Side-chain replacements in an antibody Fv against a Bacilli thioesterase

The target was a thioesterase from Bacilli, with the sequence: MIGVKKIVVKDEDIDGLNHVNNSVYLNYLETARENWYINAAGYSYEDFHKENLGTAVLRIDILYKKEAVLHDVLSVTTTPKKLGNTSFVFEQKIRNEKDEVVCEAVVTKVMIDLTTRKSVPVIDSIARNF

The starting antibody Fv, numbered sequentially along each chain, was: VH: QVQLVQSGAEVKKPGASVKVSCKASGYEFLVYNIHWVRQAPGQGLEWMGYINPNDGNTKYHQNFKDRVTMTRDTSISTAYMELSRLRSDDTAVYYCARTTLIGDDSNIFSYWGQGTTVTVSS VL: DIVMSQSPSSLSASVGDRVTITCKSSQSIYSDDLNNNLLAWYQQKPGKSPKLLIYWASRRFSGVPDRFSGSGSGTDFTLTISSLQPEDFATYYCQQGYSGATFGQGTKLEIK

Folding the sequences together gives this model.
């Protein structure tokens, strides 16, 4: 299932030249992945906490294609791309209100047991979406 | 290039059904809603409803709720609108349209199909 | 349904004229989530599909000439064509996209 998250660019997102700071795009992508777990996979923050599970970013390949400015409305798509045993990959795209791609990313995640601090198999709630 | 190509004109008798197709290309079909809008001869535009291709969920305008069915086939990037129990005042051009934004938060349409003329006559 | 009342229903103007079309919604169409009024303007020529001109009341869609502008807030919205060109004679519709979609009845713009 493809995740969709809307974000309105705020004052705190911009640098002194009224453009979204490059590092802030990483926050938009993270917010969209968190939304995906809840709304696409049906696995809440409470579920993660109860099972003492987490996910970690192993790698982000990111391409900045267009600038975004204050009050832009951005749409982040999160698409399941590849499933490994303990890892999974999202393709994420950020579009502006004119349907132009602002940012693209390929994000590799690892499933972690926070008690043992070891990677574990991807949970079924996540895996069945791949 | 975003493109919505609709099926050809239809002539129907009262009481029949019509199914119009809308084949999408040039974008990610699953992430944009497809709306259906009709226009009777010499009249304005009338919204009928939408389908979300990602999950197949629909919303219909109250005037069509009992007679319209919107579906999609994700394998061929195609949306369908079926209108049943046709009557003469259903004669119109039927358009499919894609939203500008992903999802249903802003039902504003940046891309339109070419239209399908449906004529209902005895 | 949110009713969209458009005025005038028709108008005649000359090339080079400034043209103003108004649209009123029966209730607020402001989206807190998007921080915008969900109001669009379309141009439609005979036998053709509608073409998006303005979205969110005032933002010009890609490829739309600068002579087209939108304004308004609350329930009152305006489309302005600052210097009318021969290709601008058409029917114009406003549309709310807040709750389903509702179109104004249209304004037919004829060139004298």

All structures and outcomes described here were computed predictions, and none was verified by measurement.

Introduced into the starting design, light-chain Asn35Glu was predicted to improve binding. Asparagine at this CDR-L1 position had no stable contact with the target, whereas glutamate formed a salt bridge with target Lys10. Light-chain Arg59 also gained a hydrogen bond to the backbone of target His71. The new charge pair probably explained the gain, and this variant became the reference, the design against which replacements were judged.

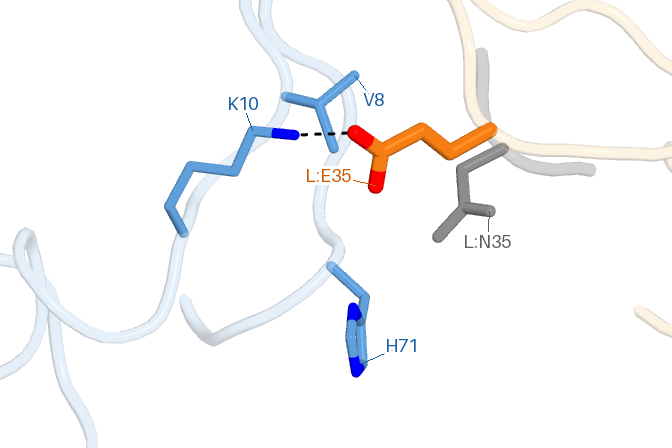
Light-chain Asn35Glu with target Val8, Lys10 and His71, showing the old side chain in gray, the new one in orange and target residues in blue. The close-ups each come from a single predicted structure, whose polar contacts are dashed; the text goes by what most predictions agree on, which may be fewer bonds.

Light-chain Tyr55Glu disfavored complex formation in the model. This framework tyrosine had rested against target Glu97 and hydrogen-bonded to it, while glutamate made no lasting contact. A carboxylate offered neither the ring's packing surface nor its hydrogen-bond donor, a likely reason for the loss.

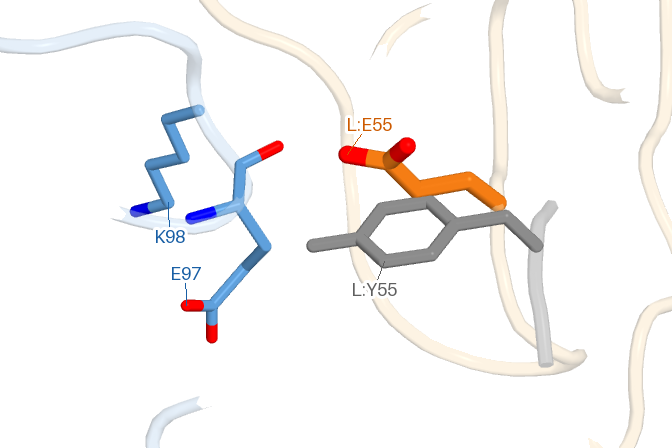
Light-chain Tyr55Glu with target Glu97 and Lys98.

Swapping in heavy-chain Asn54Glu + Gly103His gave a far weaker predicted binder. Asn54 in CDR-H2 had hydrogen-bonded to the backbone of target Ile2, and Gly103 in CDR-H3 had just grazed target Val4 and Lys6. The variant could not be placed reliably on the target, so its contacts were unknown and neither replacement could be blamed alone.

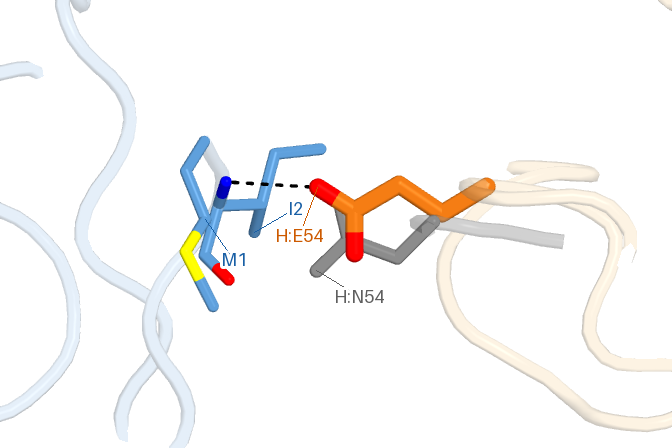
Heavy-chain Asn54Glu with target Met1 and Ile2.

With light-chain Tyr55Arg in place, the Fv was expected to bind worse. Arginine exchanged the tyrosine's hydrogen bond and packing for a salt bridge with target Glu97, and heavy-chain Leu101 lost its contact with that glutamate while gaining one with target Val73. Since both charges had fared worse here, the fit of the tyrosine seemed to matter more than charge pairing.

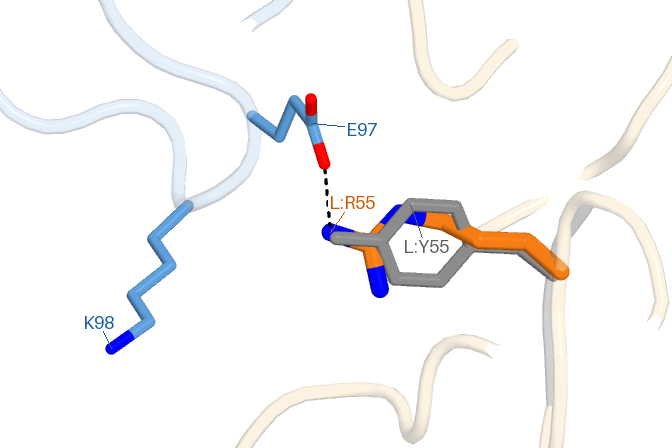
Light-chain Tyr55Arg with target Glu97 and Lys98.

Light-chain Glu35Trp was a large setback for computed binding. It removed the carboxylate that had paired with target Lys10, and no trustworthy arrangement of the complex emerged. The original asparagine had also lacked that salt bridge, so the bulky indole may have carried a cost of its own.

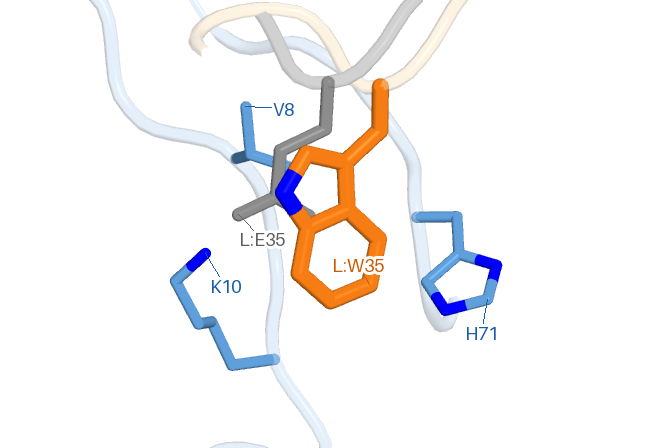
Light-chain Glu35Trp with target Val8, Lys10 and His71.

Heavy-chain Leu30Phe was predicted to disfavor complex formation. Both side chains at this CDR-H1 position lay against target Ile2, so the contacts did not explain the difference. A flat, rigid ring may have matched the branched isoleucine less well than leucine did.

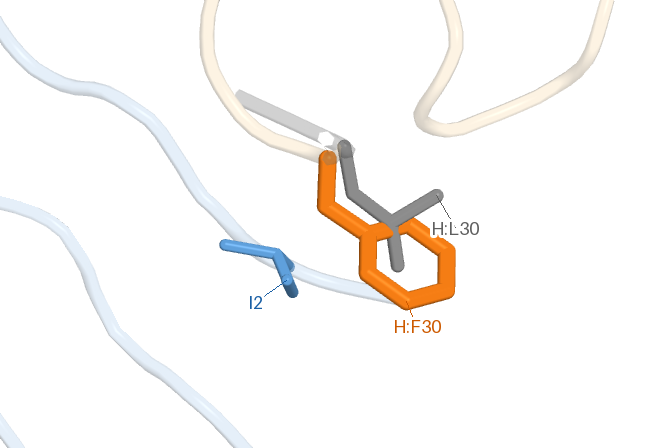
Heavy-chain Leu30Phe with target Ile2.

Swapping in heavy-chain Tyr32Arg + light-chain Arg59Glu left a weaker binder in the model. In CDR-H1, a hydrogen bond to target Asp99 became a salt bridge. In CDR-L2, Arg59 had held target Glu97 through packing and a salt bridge, and had hydrogen-bonded to the backbone of target His71. Glutamate gave up these contacts and set a negative charge beside target Glu97. Heavy-chain Glu28 also lost its salt bridge with target Arg95, and light-chain Tyr55 its hydrogen bond to target Glu97. Repulsion was a plausible cause, although the two replacements were not tested apart.

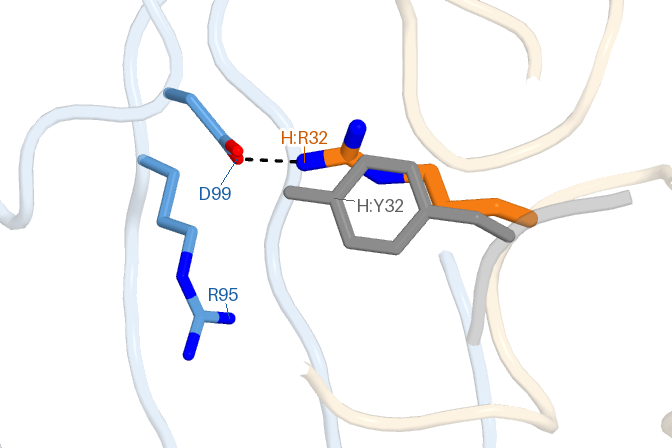
Heavy-chain Tyr32Arg with target Arg95 and Asp99.

With heavy-chain Thr100Leu in place, predicted binding was about the same, and the reference was kept. Threonine and leucine at this CDR-H3 position each only brushed target Glu97, which probably explained why exchanging a small polar side chain for a larger nonpolar one mattered so little.

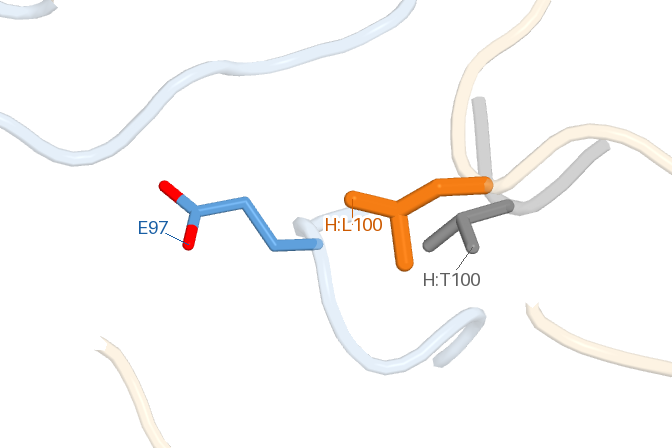
Heavy-chain Thr100Leu with target Glu97.

Introduced into the reference, heavy-chain Ile102Pro improved modelled binding. This CDR-H3 isoleucine had lain against target Val4, Ser75, Thr77 and Arg95. Proline kept only the first two, along with the hydrogen bond between its own backbone and target Lys6, and heavy-chain Val31 lost its packing with target Ile2. Fewer contacts could hardly explain a gain, but the proline ring restricts the backbone and may have held the loop in a shape suited to the target's strands. This variant became the reference.

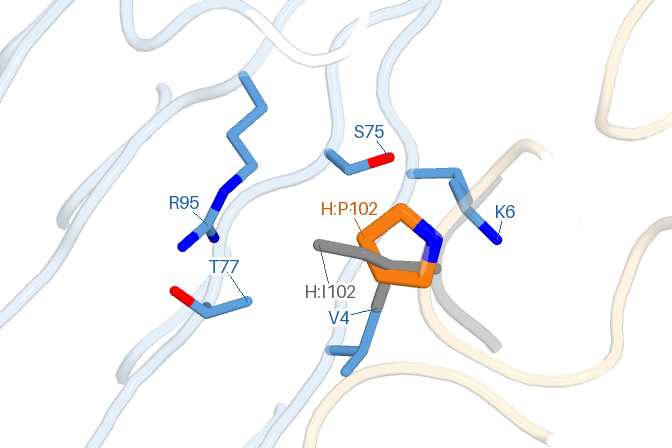
Heavy-chain Ile102Pro with target Val4, Lys6, Ser75, Thr77 and Arg95.

Heavy-chain Val31Leu left predicted complex formation essentially unaffected and was not carried forward. Valine in CDR-H1 had only skimmed target Thr77 and Arg95, while the longer leucine settled against target Ile2 and Thr77. Extra packing here brought no evident benefit.

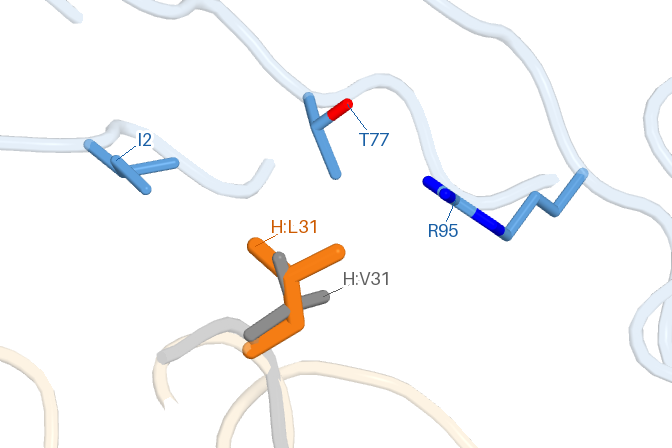
Heavy-chain Val31Leu with target Ile2, Thr77 and Arg95.

Swapping in heavy-chain Asp55Asn + Thr100Leu gave a stronger predicted binder, which became the reference. Asparagine in CDR-H2 lay against target Met1 as aspartate had, and Leu100 stayed at the fringe of target Glu97, so the contacts offered no explanation. The neutral result for Thr100Leu alone suggested that removing the aspartate's charge had helped. However, that result came from an earlier reference and Asp55Asn was not tested alone, so a joint effect remained possible.

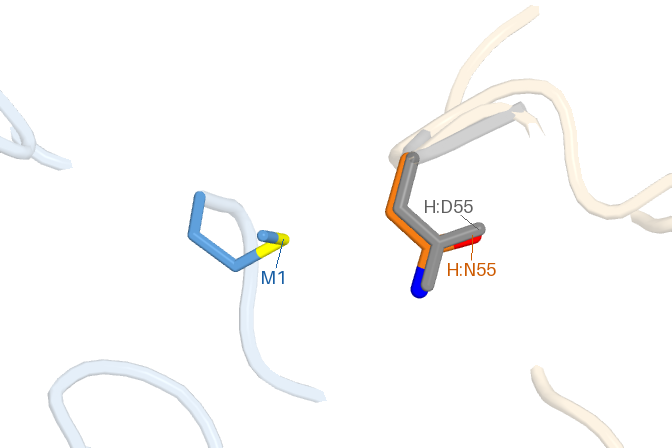
Heavy-chain Asp55Asn with target Met1.

With light-chain Arg59Trp in place, the Fv was expected to bind far worse. Tryptophan leaned on target His71 but lost both the hydrogen bond to its backbone and the salt bridge with target Glu97. Heavy-chain Asn55 also lost its packing with target Met1. Aromatic surface apparently could not stand in for arginine's charge and hydrogen-bond donors, consistent with the variant containing Arg59Glu.

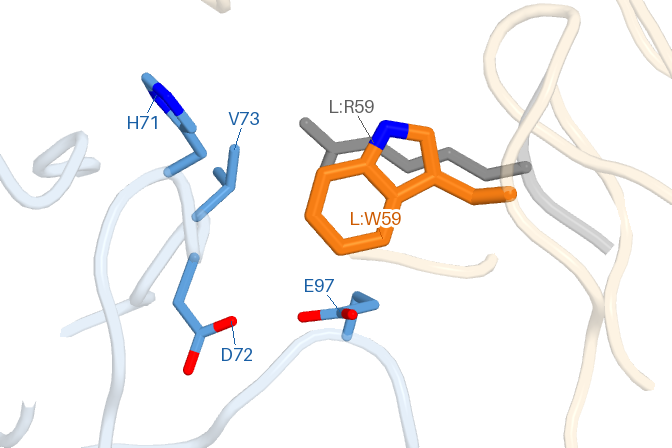
Light-chain Arg59Trp with target His71, Asp72, Val73 and Glu97.

Heavy-chain Gly103Tyr was a setback for computed binding. Where glycine had scarcely met the target, tyrosine pressed against target Ile2 and Val4. Meanwhile, heavy-chain Asn54 lost its hydrogen bond to the backbone of target Ile2, heavy-chain Asp105 its salt bridge with target Lys6, and heavy-chain Val31 its packing with target Thr77. Making room for the ring probably cost more than the ring contributed.

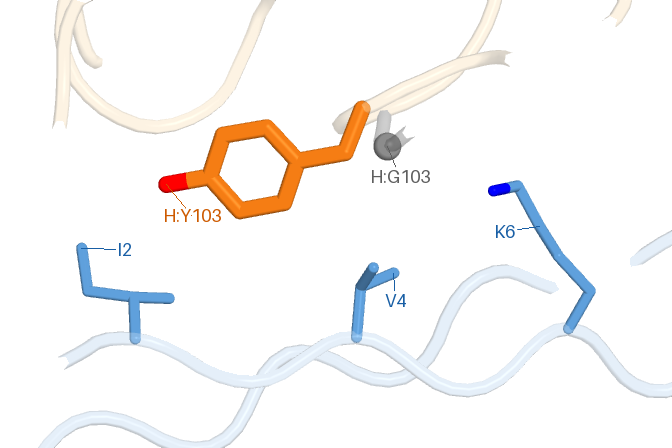
Heavy-chain Gly103Tyr with target Ile2, Val4 and Lys6.

Light-chain Leu34Asp strongly disfavored complex formation in the model. Aspartate at this CDR-L1 position kept the leucine's packing with target Lys6 and added a salt bridge to it. However, heavy-chain Leu101 stopped packing against that lysine, and heavy-chain Pro102 lost both its backbone hydrogen bond to it and its packing with target Val4. The new charge pair seemed to come at the expense of the hold that CDR-H3 had on this strand.

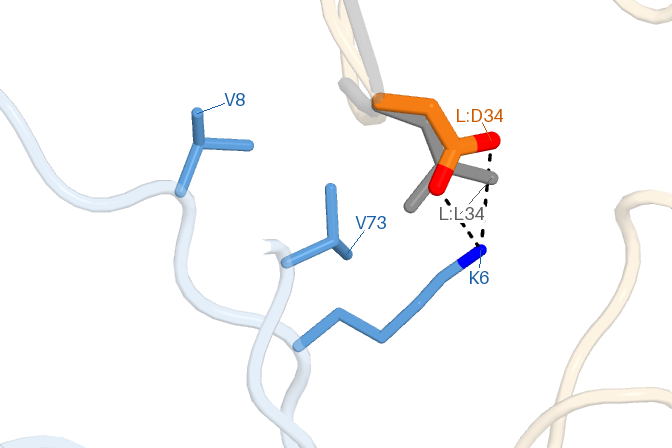
Light-chain Leu34Asp with target Lys6, Val8 and Val73.

Swapping in light-chain Tyr55Asn left a weaker predicted binder. Asparagine can donate a hydrogen bond, as tyrosine had to target Glu97, but the shorter side chain hardly reached that residue. Heavy-chain Leu101 lost its packing there too. Together, the replacements of this tyrosine suggested a need for its combination of reach, ring and hydroxyl.

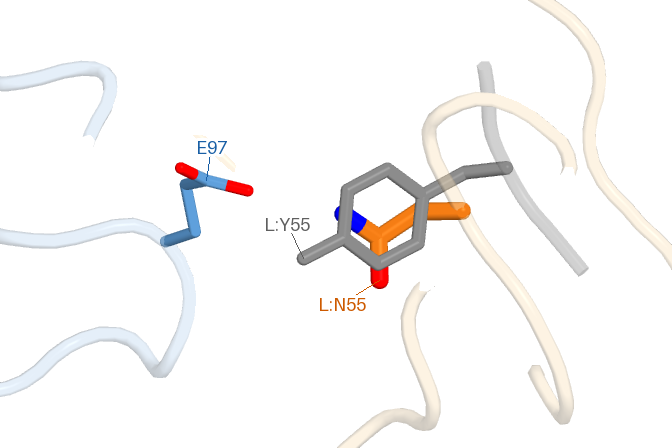
Light-chain Tyr55Asn with target Glu97.

With heavy-chain Arg98Tyr + light-chain Leu34Ile in place, the Fv was predicted to bind far worse. Arg98 in CDR-H3 had formed a salt bridge with target Asp99, whereas tyrosine found no stable partner. Isoleucine kept the leucine's contact with target Lys6 and added one with target Val73. Heavy-chain Val31 and Asn55 lost their packing with target Thr77 and Met1, respectively. The missing salt bridge seemed the likelier cause, though neither replacement was isolated.

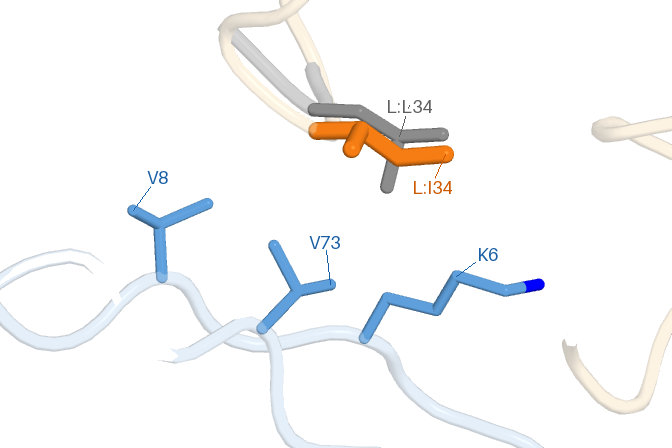
Light-chain Leu34Ile with target Lys6, Val8 and Val73.

The best design overall carried light-chain Asn35Glu with heavy-chain Asp55Asn + Thr100Leu + Ile102Pro. Its interface was modelled with confidence, and it was predicted to bind far better than the starting design. Its sequence was: VH: QVQLVQSGAEVKKPGASVKVSCKASGYEFLVYNIHWVRQAPGQGLEWMGYINPNNGNTKYHQNFKDRVTMTRDTSISTAYMELSRLRSDDTAVYYCARTLLPGDDSNIFSYWGQGTTVTVSS VL: DIVMSQSPSSLSASVGDRVTITCKSSQSIYSDDLENNLLAWYQQKPGKSPKLLIYWASRRFSGVPDRFSGSGSGTDFTLTISSLQPEDFATYYCQQGYSGATFGQGTKLEIK

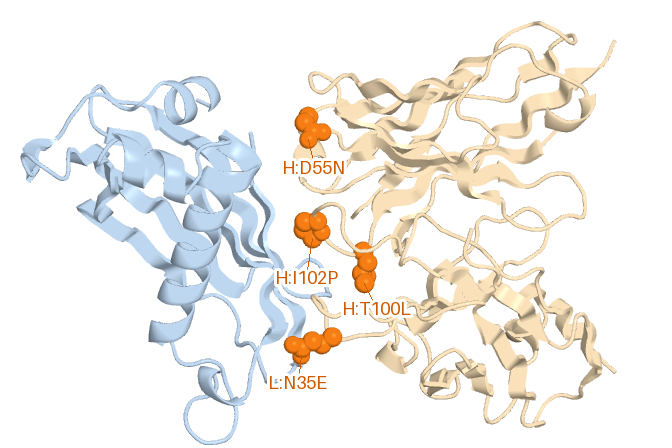
The whole final complex, with the target in pale blue, the binder in pale orange and side chains that differ from the start as orange spheres.

The predictions favored a binder that met this target's charges with opposite ones. Acidic side chains served at light-chain 35 for target Lys10, heavy-chain 105 for target Lys6, and heavy-chain 28 for target Lys93 and Arg95. Each of two acidic loop residues on the target took an arginine and a tyrosine: light-chain Arg59 and Tyr55 for Glu97, and heavy-chain Arg98 and Tyr32 for Asp99. Along the target's N-terminal stretch, the favored heavy-chain residues were leucine at 30, neutral asparagines at 54 and 55, and leucine, proline and glycine at 101 to 103. Light-chain Leu34 and Trp56 added nonpolar packing against target Lys6 and Val73, respectively. The predictions argued against aromatic bulk at heavy-chain 30 and 103 or light-chain 35 and 59, against negative charge beside target Glu97, and against new salt bridges bought at the cost of established packing and hydrogen bonds.